# Reshaping a Minibinder Interface, Mutation by Mutation

The target is the phosphocarrier protein HPr from Bacillota.

Target sequence: MITTTVTLIFPEGMHARPASELVKLAGKFNSEIRIGQNGKFANAKSILGLMSLGIAGGTPITIECDGQDETEAMEKVSRFLTETA

Starting binder sequence: SRRRMNKVKELVEKVKGGEITEEIMNELFNNIAILLLEGEFMDELIASIREVAKILLKKSKKFLKVLIKILEDFGVDDPEIQKVADEFRSQ

Predicted starting complex, target first:
């Protein structure tokens, strides 16, 4: 398992469009992928979970990746959450 | 992808049969959201969403609330879906 903390790039937070893009991306990996803040985490492969988090844009979030492809998953997910499209 | 649209139809049949579990709804909403993002099969997708929304209005307002939020964030504009959303809000 690897973990990192990044600042969420999406100024309006985790609404349906960025959440859907993240679900699609996370689904490519075998690893478990969780994102959260303040001890509250959601499965990045779940639109229901992501939309329940209420994470504001520009705030620190923690990413956890655990599995065979955890390094690639972390690289791709953290890049998505921190780089402008 | 056609596979994703077929999966939506399969999951809709399970919901029509009364299978409204967290696992099924999560998988259904994931596939709906990705199809909305891709803009593919919109006529078939909207038809499936109409069916599910009507069922959820009667069976699970919790899941209907999430579905409506997804549709609003994507800007889905369908009169039948809007009617379900209006009825939900009146309750």
């Amino acid at each position: 398992m690897i973990t990192t903390t990044v600042t969420l790039i999406f100024p309006e937070g985790m609404h349906a469009r960025p959440a859907s893009e993240l679900v699609k991306l996370a689904g490519k990996f075998n690893s478990e992928i969780r994102i959260g803040q303040n001890g509250k985490f959601a499965n990045a492969k779940s639109i229901l979970g992501l939309m329940s988090l209420g994470i504001a844009g520009g705030t620190p979030i923690t990413i956890e990746c655990d599995g065979q492809d955890e390094t690639e998953a972390m690289e791709k997910v953290s890049r998505f959450l921190t780089e402008t499209a | 992808s056609r596979r994703r649209m077929n999966k939506v139809k399969e999951l809709v049949e399970k919901v029509k049969g009364g299978e409204i579990t967290e696992e099924i709804m999560n998988e259904l909403f994931n596939n709906i959201a990705i199809l909305l993002l891709e803009g593919e099969f919109m006529d078939e997708l909207i038809a499936s969403i109409r069916e599910v929304a009507k069922i959820l209005l009667k069976k699970s307002k919790k899941f209907l609330k999430v579905l409506i939020k997804i549709l609003e964030d994507f800007g889905v504009d369908d009169p039948e879906i809007q009617k379900v959303a209006d009825e939900f809000r009146s309750q």

Every structure and every binding effect described here is computed, not measured, so even the plausible ones remain predictions.

## I34L, E38K and F74Q

Together, I34L, E38K and F74Q are computed to be unfavorable, so the starting sequence remains the working design. All three residues sit on the binder's helices 2 and 4. L34 keeps I34's contact with the target's K24 and adds one with V23. E38, however, forms a salt bridge with K24, and K38 leaves only a marginal contact there. F74 rests against the target's A16, R17 and S20, whereas Q74 keeps just a hydrogen bond to S20. A likely factor is charge: lysine places a positive group near another positive group.

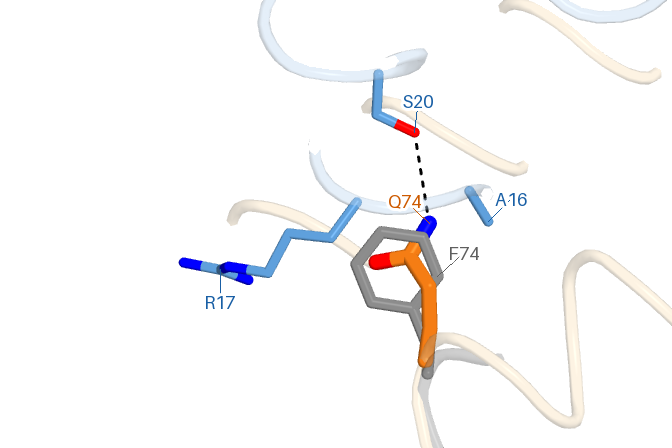
F74Q beside the target's A16, R17 and S20, with the old side chain in gray, the new one in orange and the target's residues in blue. Here and below, any dashes link polar atoms that lie close in one sampled model; some don't hold up in repeat predictions, and the text doesn't count them.

## N26E, F29Y and D73N

The variant with N26E, F29Y and D73N is expected to reduce affinity strongly, and it is set aside. On helix 2, N26 hydrogen-bonds to the target's S46 and lies against S46 and L48; E26 keeps only the hydrogen bond. F29 covers L48, but Y29 has just a slight contact with I47. On helix 4, D73 hydrogen-bonds to the backbone of A16, a bond that N73 loses while still touching that residue. Tyrosine's added hydroxyl may suit the greasy surface of L48 poorly, though the three effects cannot be separated.

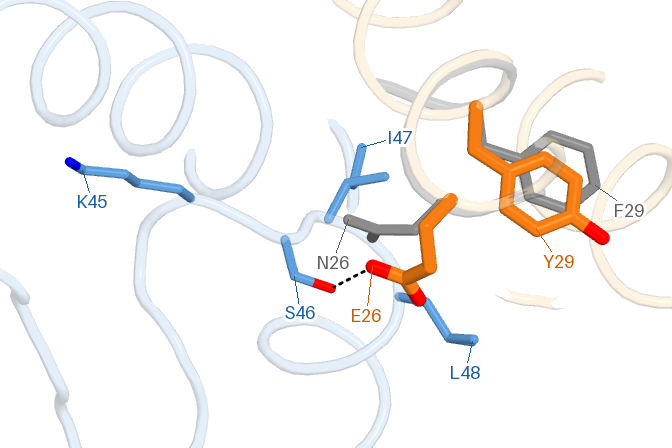
N26E and F29Y near the target's K45, S46, I47 and L48.

## N26R, L37F and V66N

N26R, L37F and V66N make a variant that is computed to be unfavorable, and the working design stays unchanged. R26 loses N26's hydrogen bond to the target's S46 and its contact with L48, leaving a faint touch on S46. F37 still meets S20 and E21, as L37 does, and N66 still meets L48, as V66 does. The clearest loss is therefore at position 26, where arginine's much larger, charged side chain may fit less well than asparagine's compact, polar one.

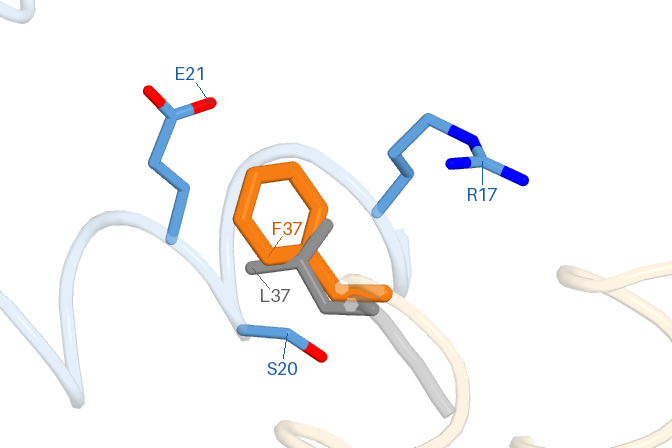
L37F near the target's R17, S20 and E21.

## N26M, D73M and F74M

Placing methionine at all three positions, with N26M, D73M and F74M, is expected to reduce affinity by a wide margin. The working design is kept. M26 still touches the target's S46 but loses the hydrogen bond to it and the contact with L48. M73 touches H15 and A16 without D73's hydrogen bond to the backbone of A16. M74 reaches only R17, where F74 also covers A16 and S20. Methionine's side chain is a poor hydrogen-bonding partner, which probably explains part of the loss at 26 and 73.

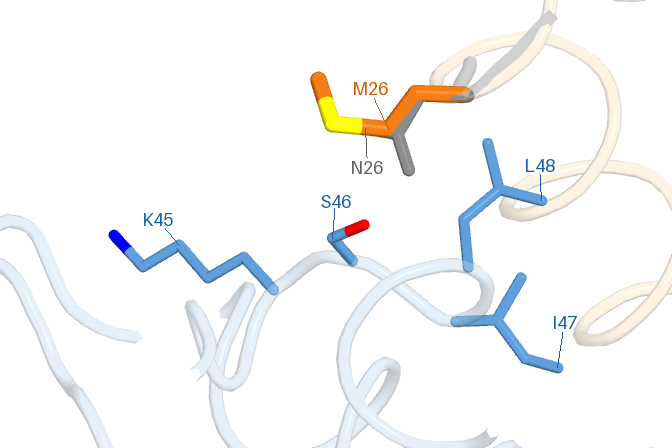
N26M near the target's K45, S46, I47 and L48.

## A33V, I70H and F74Y

The variant carrying A33V, I70H and F74Y is computed to be highly unfavorable, so none of its mutations is carried forward. V33, on helix 2, makes fuller contact with the target's S20 and I47 than A33 does. On helix 4, H70 swaps I70's contact with M51 for one with A16 while keeping I47, and Y74 retains only R17 from F74's three contacts. D73, itself unchanged, also loses its hydrogen bond to the backbone of A16. One plausible contributor is histidine's polarity, which suits the hydrophobic I47 and M51 less well than isoleucine does.

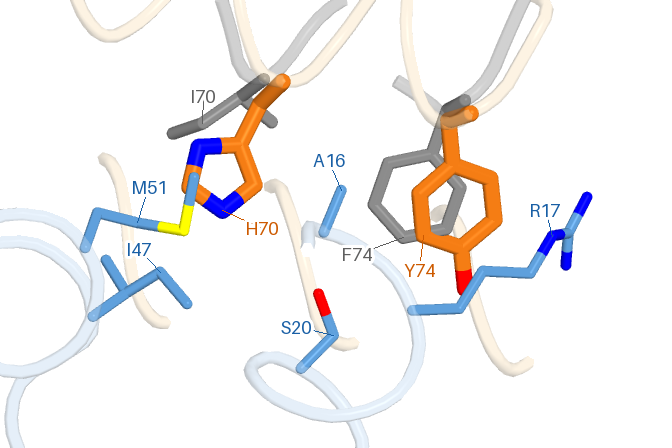
I70H and F74Y near the target's A16, R17, S20, I47 and M51.

## N26W, D73I and F74Q

With N26W, D73I and F74Q in place, affinity is expected to be reduced severely, and the working design stands. The model does not settle on a trustworthy bound arrangement, so no new contacts can be read. What is at stake is clear from the old ones: N26's polar link to the target's S46, D73's hydrogen bond to the backbone of A16, and F74's cover over A16, R17 and S20. Two of the mutations replace polar side chains with hydrophobic ones, which may remove needed hydrogen bonds.

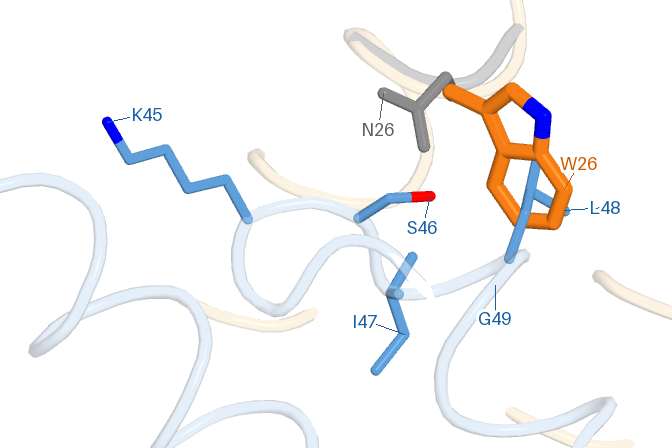
N26W, laid onto the earlier design's pose, near the target's K45, S46, I47, L48 and G49.

## M25V, I55V and K69E

M25V, I55V and K69E together are computed to be favorable, and all three enter the working design. V25, on helix 2, touches the target's L48 as lightly as M25 does, and position 55, on helix 3, has no steady contact either way. On helix 4, E69 gives up most of K69's contact with M51. The gains appear at unchanged residues: N26 adds a hydrogen bond to the backbone of L48, and D73 adds a contact and a hydrogen bond to H15. L37 loses S20. The contacts do not show which mutation is responsible.

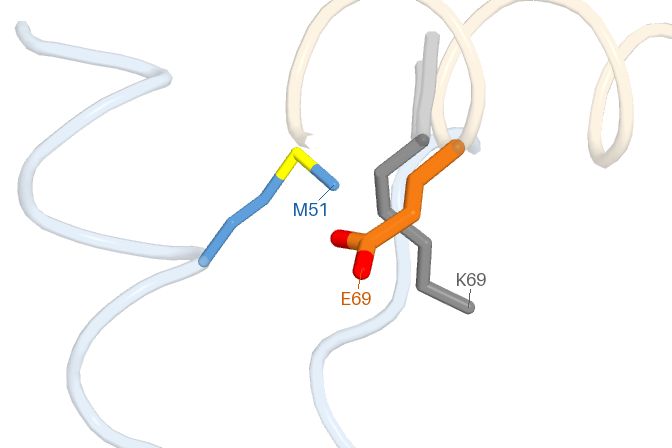
K69E beside the target's M51.

## F29L, F63I and E69V

Adding F29L, F63I and E69V to the working design is expected to reduce affinity, so they are not kept. L29 still lies against the target's L48, while I63, on helix 4, loses F63's faint contact with it. V69 keeps a slight touch on M51 but not on A16. L37 regains S20, yet N26 loses its contacts with L48, and D73 loses its hydrogen bond to H15. Leucine is smaller than phenylalanine and may cover L48 less fully, though nothing here isolates F29L.

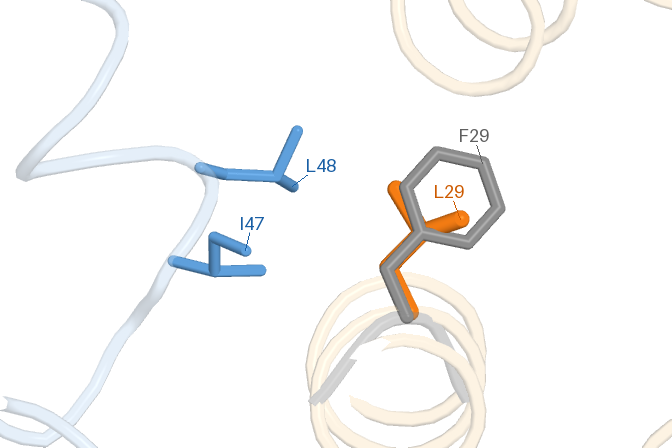
F29L near the target's I47 and L48.

## E38D, V55I and F88Y

The variant with E38D, V55I and F88Y is computed to be neither favorable nor unfavorable to any clear degree, and the working design is retained. D38 keeps the salt bridge to the target's K24 but loses the closer packing that E38 provides. Positions 55 and 88, on helices 3 and 5, have no steady contact with the target before or after. Aspartate is shorter than glutamate but carries the same negative charge, which may be why the change is tolerated.

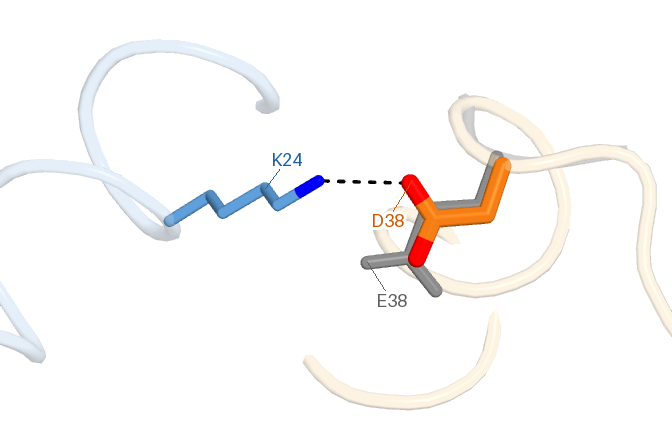
E38D beside the target's K24.

## I34L, E38R and F74K

I34L, E38R and F74K give a variant that is expected to reduce affinity drastically, so the working design does not change. No reliable bound arrangement emerges from the model. In the working design, I34 and E38 both meet the target's K24, E38 through a salt bridge as well, and F74 meets R17 and S20. The variant puts new positive charges at positions that face K24 and R17, both positive themselves, so repulsion is a reasonable suspect.

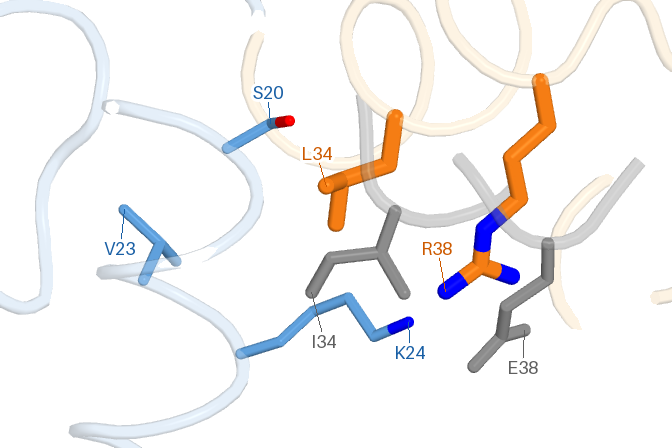
I34L and E38R near the target's S20, V23 and K24.

## E38D, F41H and K58E

Joining E38D with F41H and K58E is computed to leave affinity about the same, and the working design is kept. D38 again holds the salt bridge to the target's K24 with less packing around it. Position 41, in a loop, and position 58, on helix 3, have no steady contact with the target in either form. Even K58E, a full reversal of charge, has little predicted effect, perhaps because it happens away from the interface.

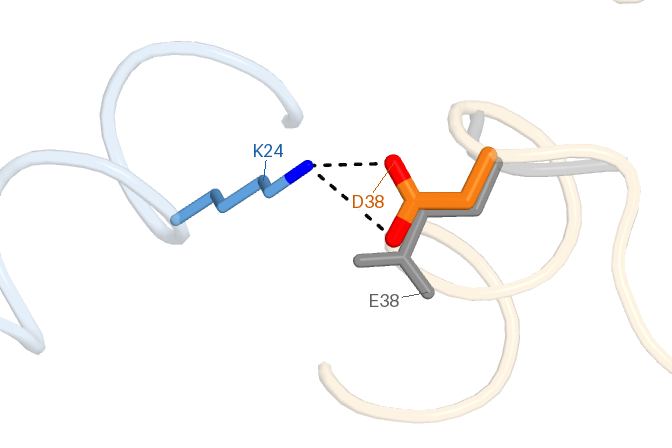
E38D beside the target's K24, here from the variant that also carries F41H and K58E.

## V66H, E69R and F74L

V66H, E69R and F74L, all on helix 4, are expected to reduce affinity when combined, and the working design stays. H66 keeps V66's contact with the target's L48 but loses M51. R69 loses E69's faint contacts with A16 and M51. L74 still meets R17 but no longer S20, which L37 picks up instead. Histidine is more polar than valine and may be less at home beside L48 and M51, but the variant does not single out V66H.

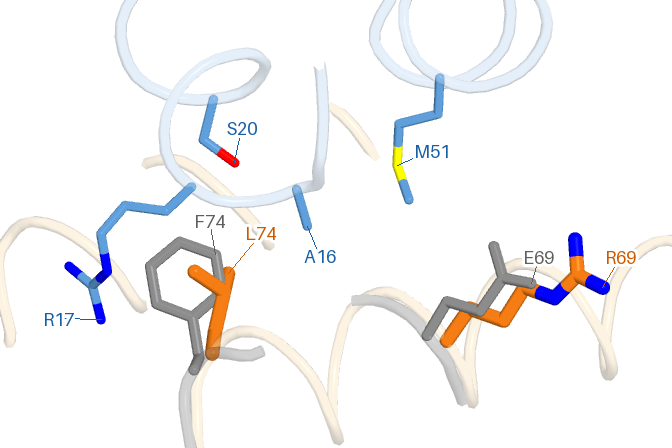
F74L and E69R near the target's A16, R17, S20 and M51.

## L37E, V66A and I70L

Combining L37E, V66A and I70L is computed to be strongly unfavorable, and none of the three is carried forward. E37 gains a salt bridge with the target's R17 but also sits close to E21, which shares its negative charge. A66 retains only a light touch on L48, and L70 keeps M51 while losing A16 and I47. N26 and D73 also lose hydrogen bonds to the backbone of L48 and to H15. Repulsion between E37 and E21 may offset the new salt bridge.

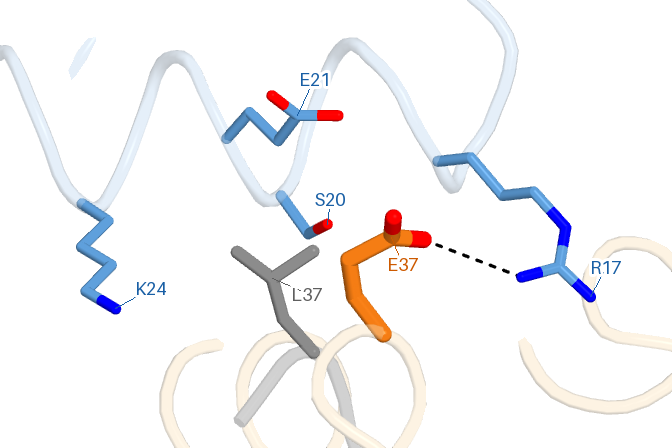
L37E near the target's R17, S20, E21 and K24.

## E22F, A47P and F74L

The variant with E22F, A47P and F74L is expected to enhance affinity, and it becomes the working design. F22, on helix 2, lies firmly against the target's L48, which E22 only grazes. P47, on helix 3, has no steady contact, like A47 before it. L74 holds R17 but gives up F74's contact with S20, while L37 recovers S20 and D73 loses its packing against H15. A hydrophobic ring beside a leucine is a sensible match, so E22F may contribute, but the benefit belongs to the group until the mutations are tested apart.

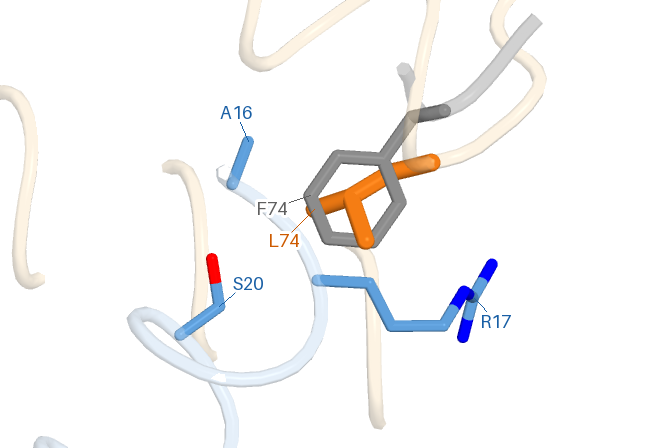
F74L near the target's A16, R17 and S20.

## F29L, L37I and D73N

F29L, L37I and D73N together are computed to be unfavorable, leaving the working design in place. L29 still meets the target's L48, and I37 still meets S20 and E21. The marked difference is at 73. D73 hydrogen-bonds to H15 and to the backbone of A16 and R17; N73 keeps H15, but its side chain loses both backbone partners, leaving a hydrogen bond from its own backbone to R17. Losing aspartate's negative charge near R17 may add to the cost.

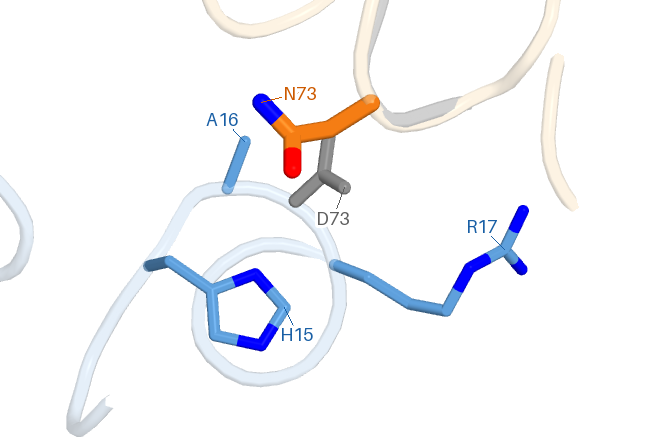
D73N near the target's H15, A16 and R17.

## I24V, L45V and A85I

With I24V, L45V and A85I, affinity is expected to stay about the same, and the working design is unchanged. These positions, on helices 2, 3 and 5, have no steady contact with the target in either form. Each mutation exchanges one hydrophobic side chain for another, a mild change that plausibly leaves the interface alone.

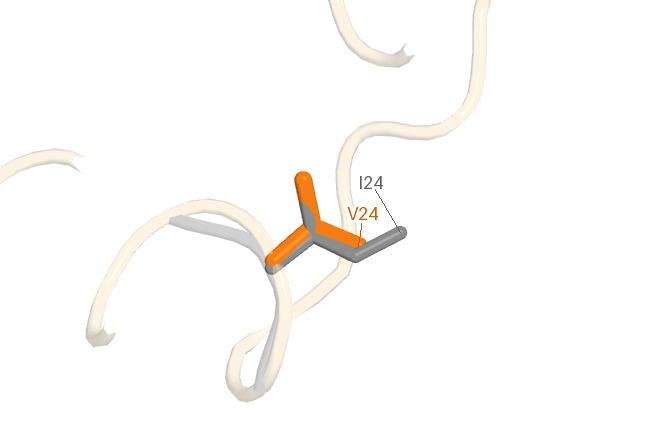
I24V, with no target residue close enough to be drawn.

## A33V, E38D and V66A

A33V, E38D and V66A form a variant that is computed to be roughly neutral, so the working design is retained. V33 firms up A33's light contact with the target's S20 but loses its touch on I47. D38 preserves the salt bridge to K24. A66 has only faint contact with L48 and M51, where V66 covers both. L37 gains K24 and L74 gains S20, while V25 loses L48. These small gains and losses may balance out.

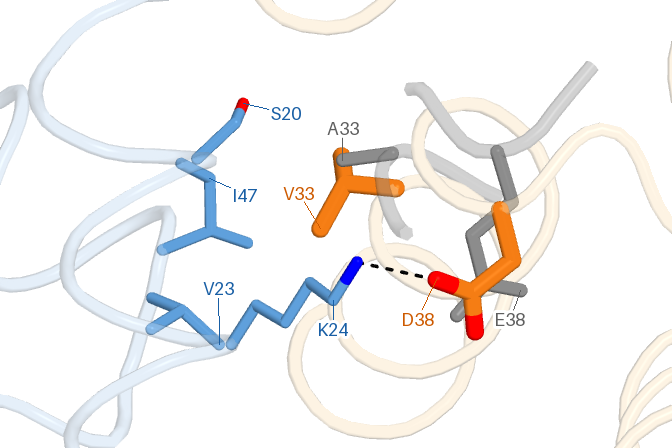
A33V and E38D near the target's S20, V23, K24 and I47.

## F22L, N30S and E38Q

F22L, N30S and E38Q, all on helix 2, are expected to reduce affinity heavily as a set, and they are rejected. L22 touches the target's L48 only lightly. N30 meets V23 and I47 and hydrogen-bonds to the backbone of K45 and I47; S30 keeps only the I47 hydrogen bond. Q38 loses the salt bridge to K24. Serine is shorter than asparagine and glutamine has no charge, so reach and charge may both matter, in proportions that cannot be told apart here.

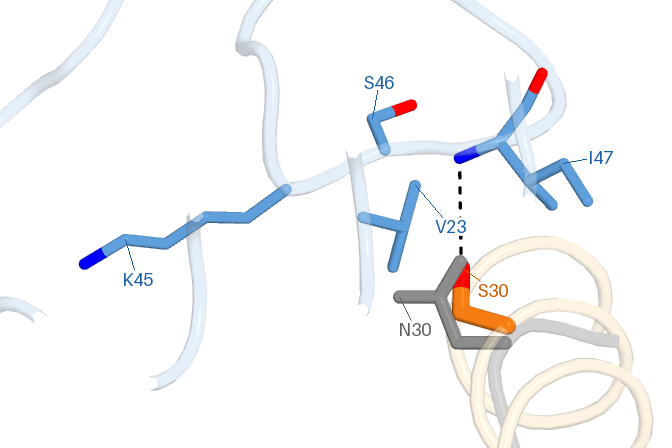
N30S near the target's V23, K45, S46 and I47.

## The final design

The overall best is the working design that carries M25V, I55V and K69E, followed by E22F, A47P and F74L. It is computed to be more favorable than the starting sequence.

Final binder sequence: SRRRMNKVKELVEKVKGGEITFEIVNELFNNIAILLLEGEFMDELIPSIREVAKVLLKKSKKFLKVLIEILEDLGVDDPEIQKVADEFRSQ

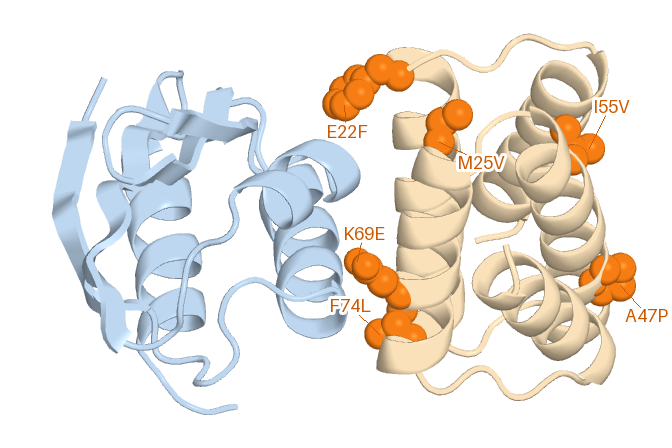
The whole final complex, with the target in pale blue, the binder in pale orange and the side chains that differ from the start as orange spheres.

## What this target wants from a binder

The predictions favor a binder that presents two helices, each mixing hydrophobic cover with a few precise polar contacts. Around the target's L48, they favor hydrophobic side chains: F22, F29 and V66 all meet it. Replacements at 29 appear only in unfavorable variants, even when leucine keeps the contact. Position 66 is less clear, since alanine occurs in both a neutral and a strongly unfavorable variant. I70 covers A16, I47 and M51, and neither histidine nor leucine there belongs to a successful variant.

Polar positions call for particular side chains. N26 serves S46 and nearby backbone, N30 serves the backbone of K45 and I47, and D73 serves H15 and the backbone of A16 and R17. No replacement tried at these three is carried forward, though each was tested alongside other mutations.

Beside K24, the predictions favor a negative charge at position 38. Aspartate appears only in neutral variants, while lysine, arginine and glutamine appear only in unfavorable ones. At 37, leucine remains the choice next to S20 and E21, and a negative side chain there risks repulsion from E21.

Position 74 teaches caution: leucine occurs in one unfavorable variant and in the final design, so its value seems to depend on its partners. Glutamine, methionine, tyrosine and lysine there occur only in unfavorable variants. Away from the interface, many changes appear nearly neutral. What the predictions advise against is adding positive charge near K24 and R17, or giving up the hydrogen bonds of N26, N30 and D73 for bulk or grease.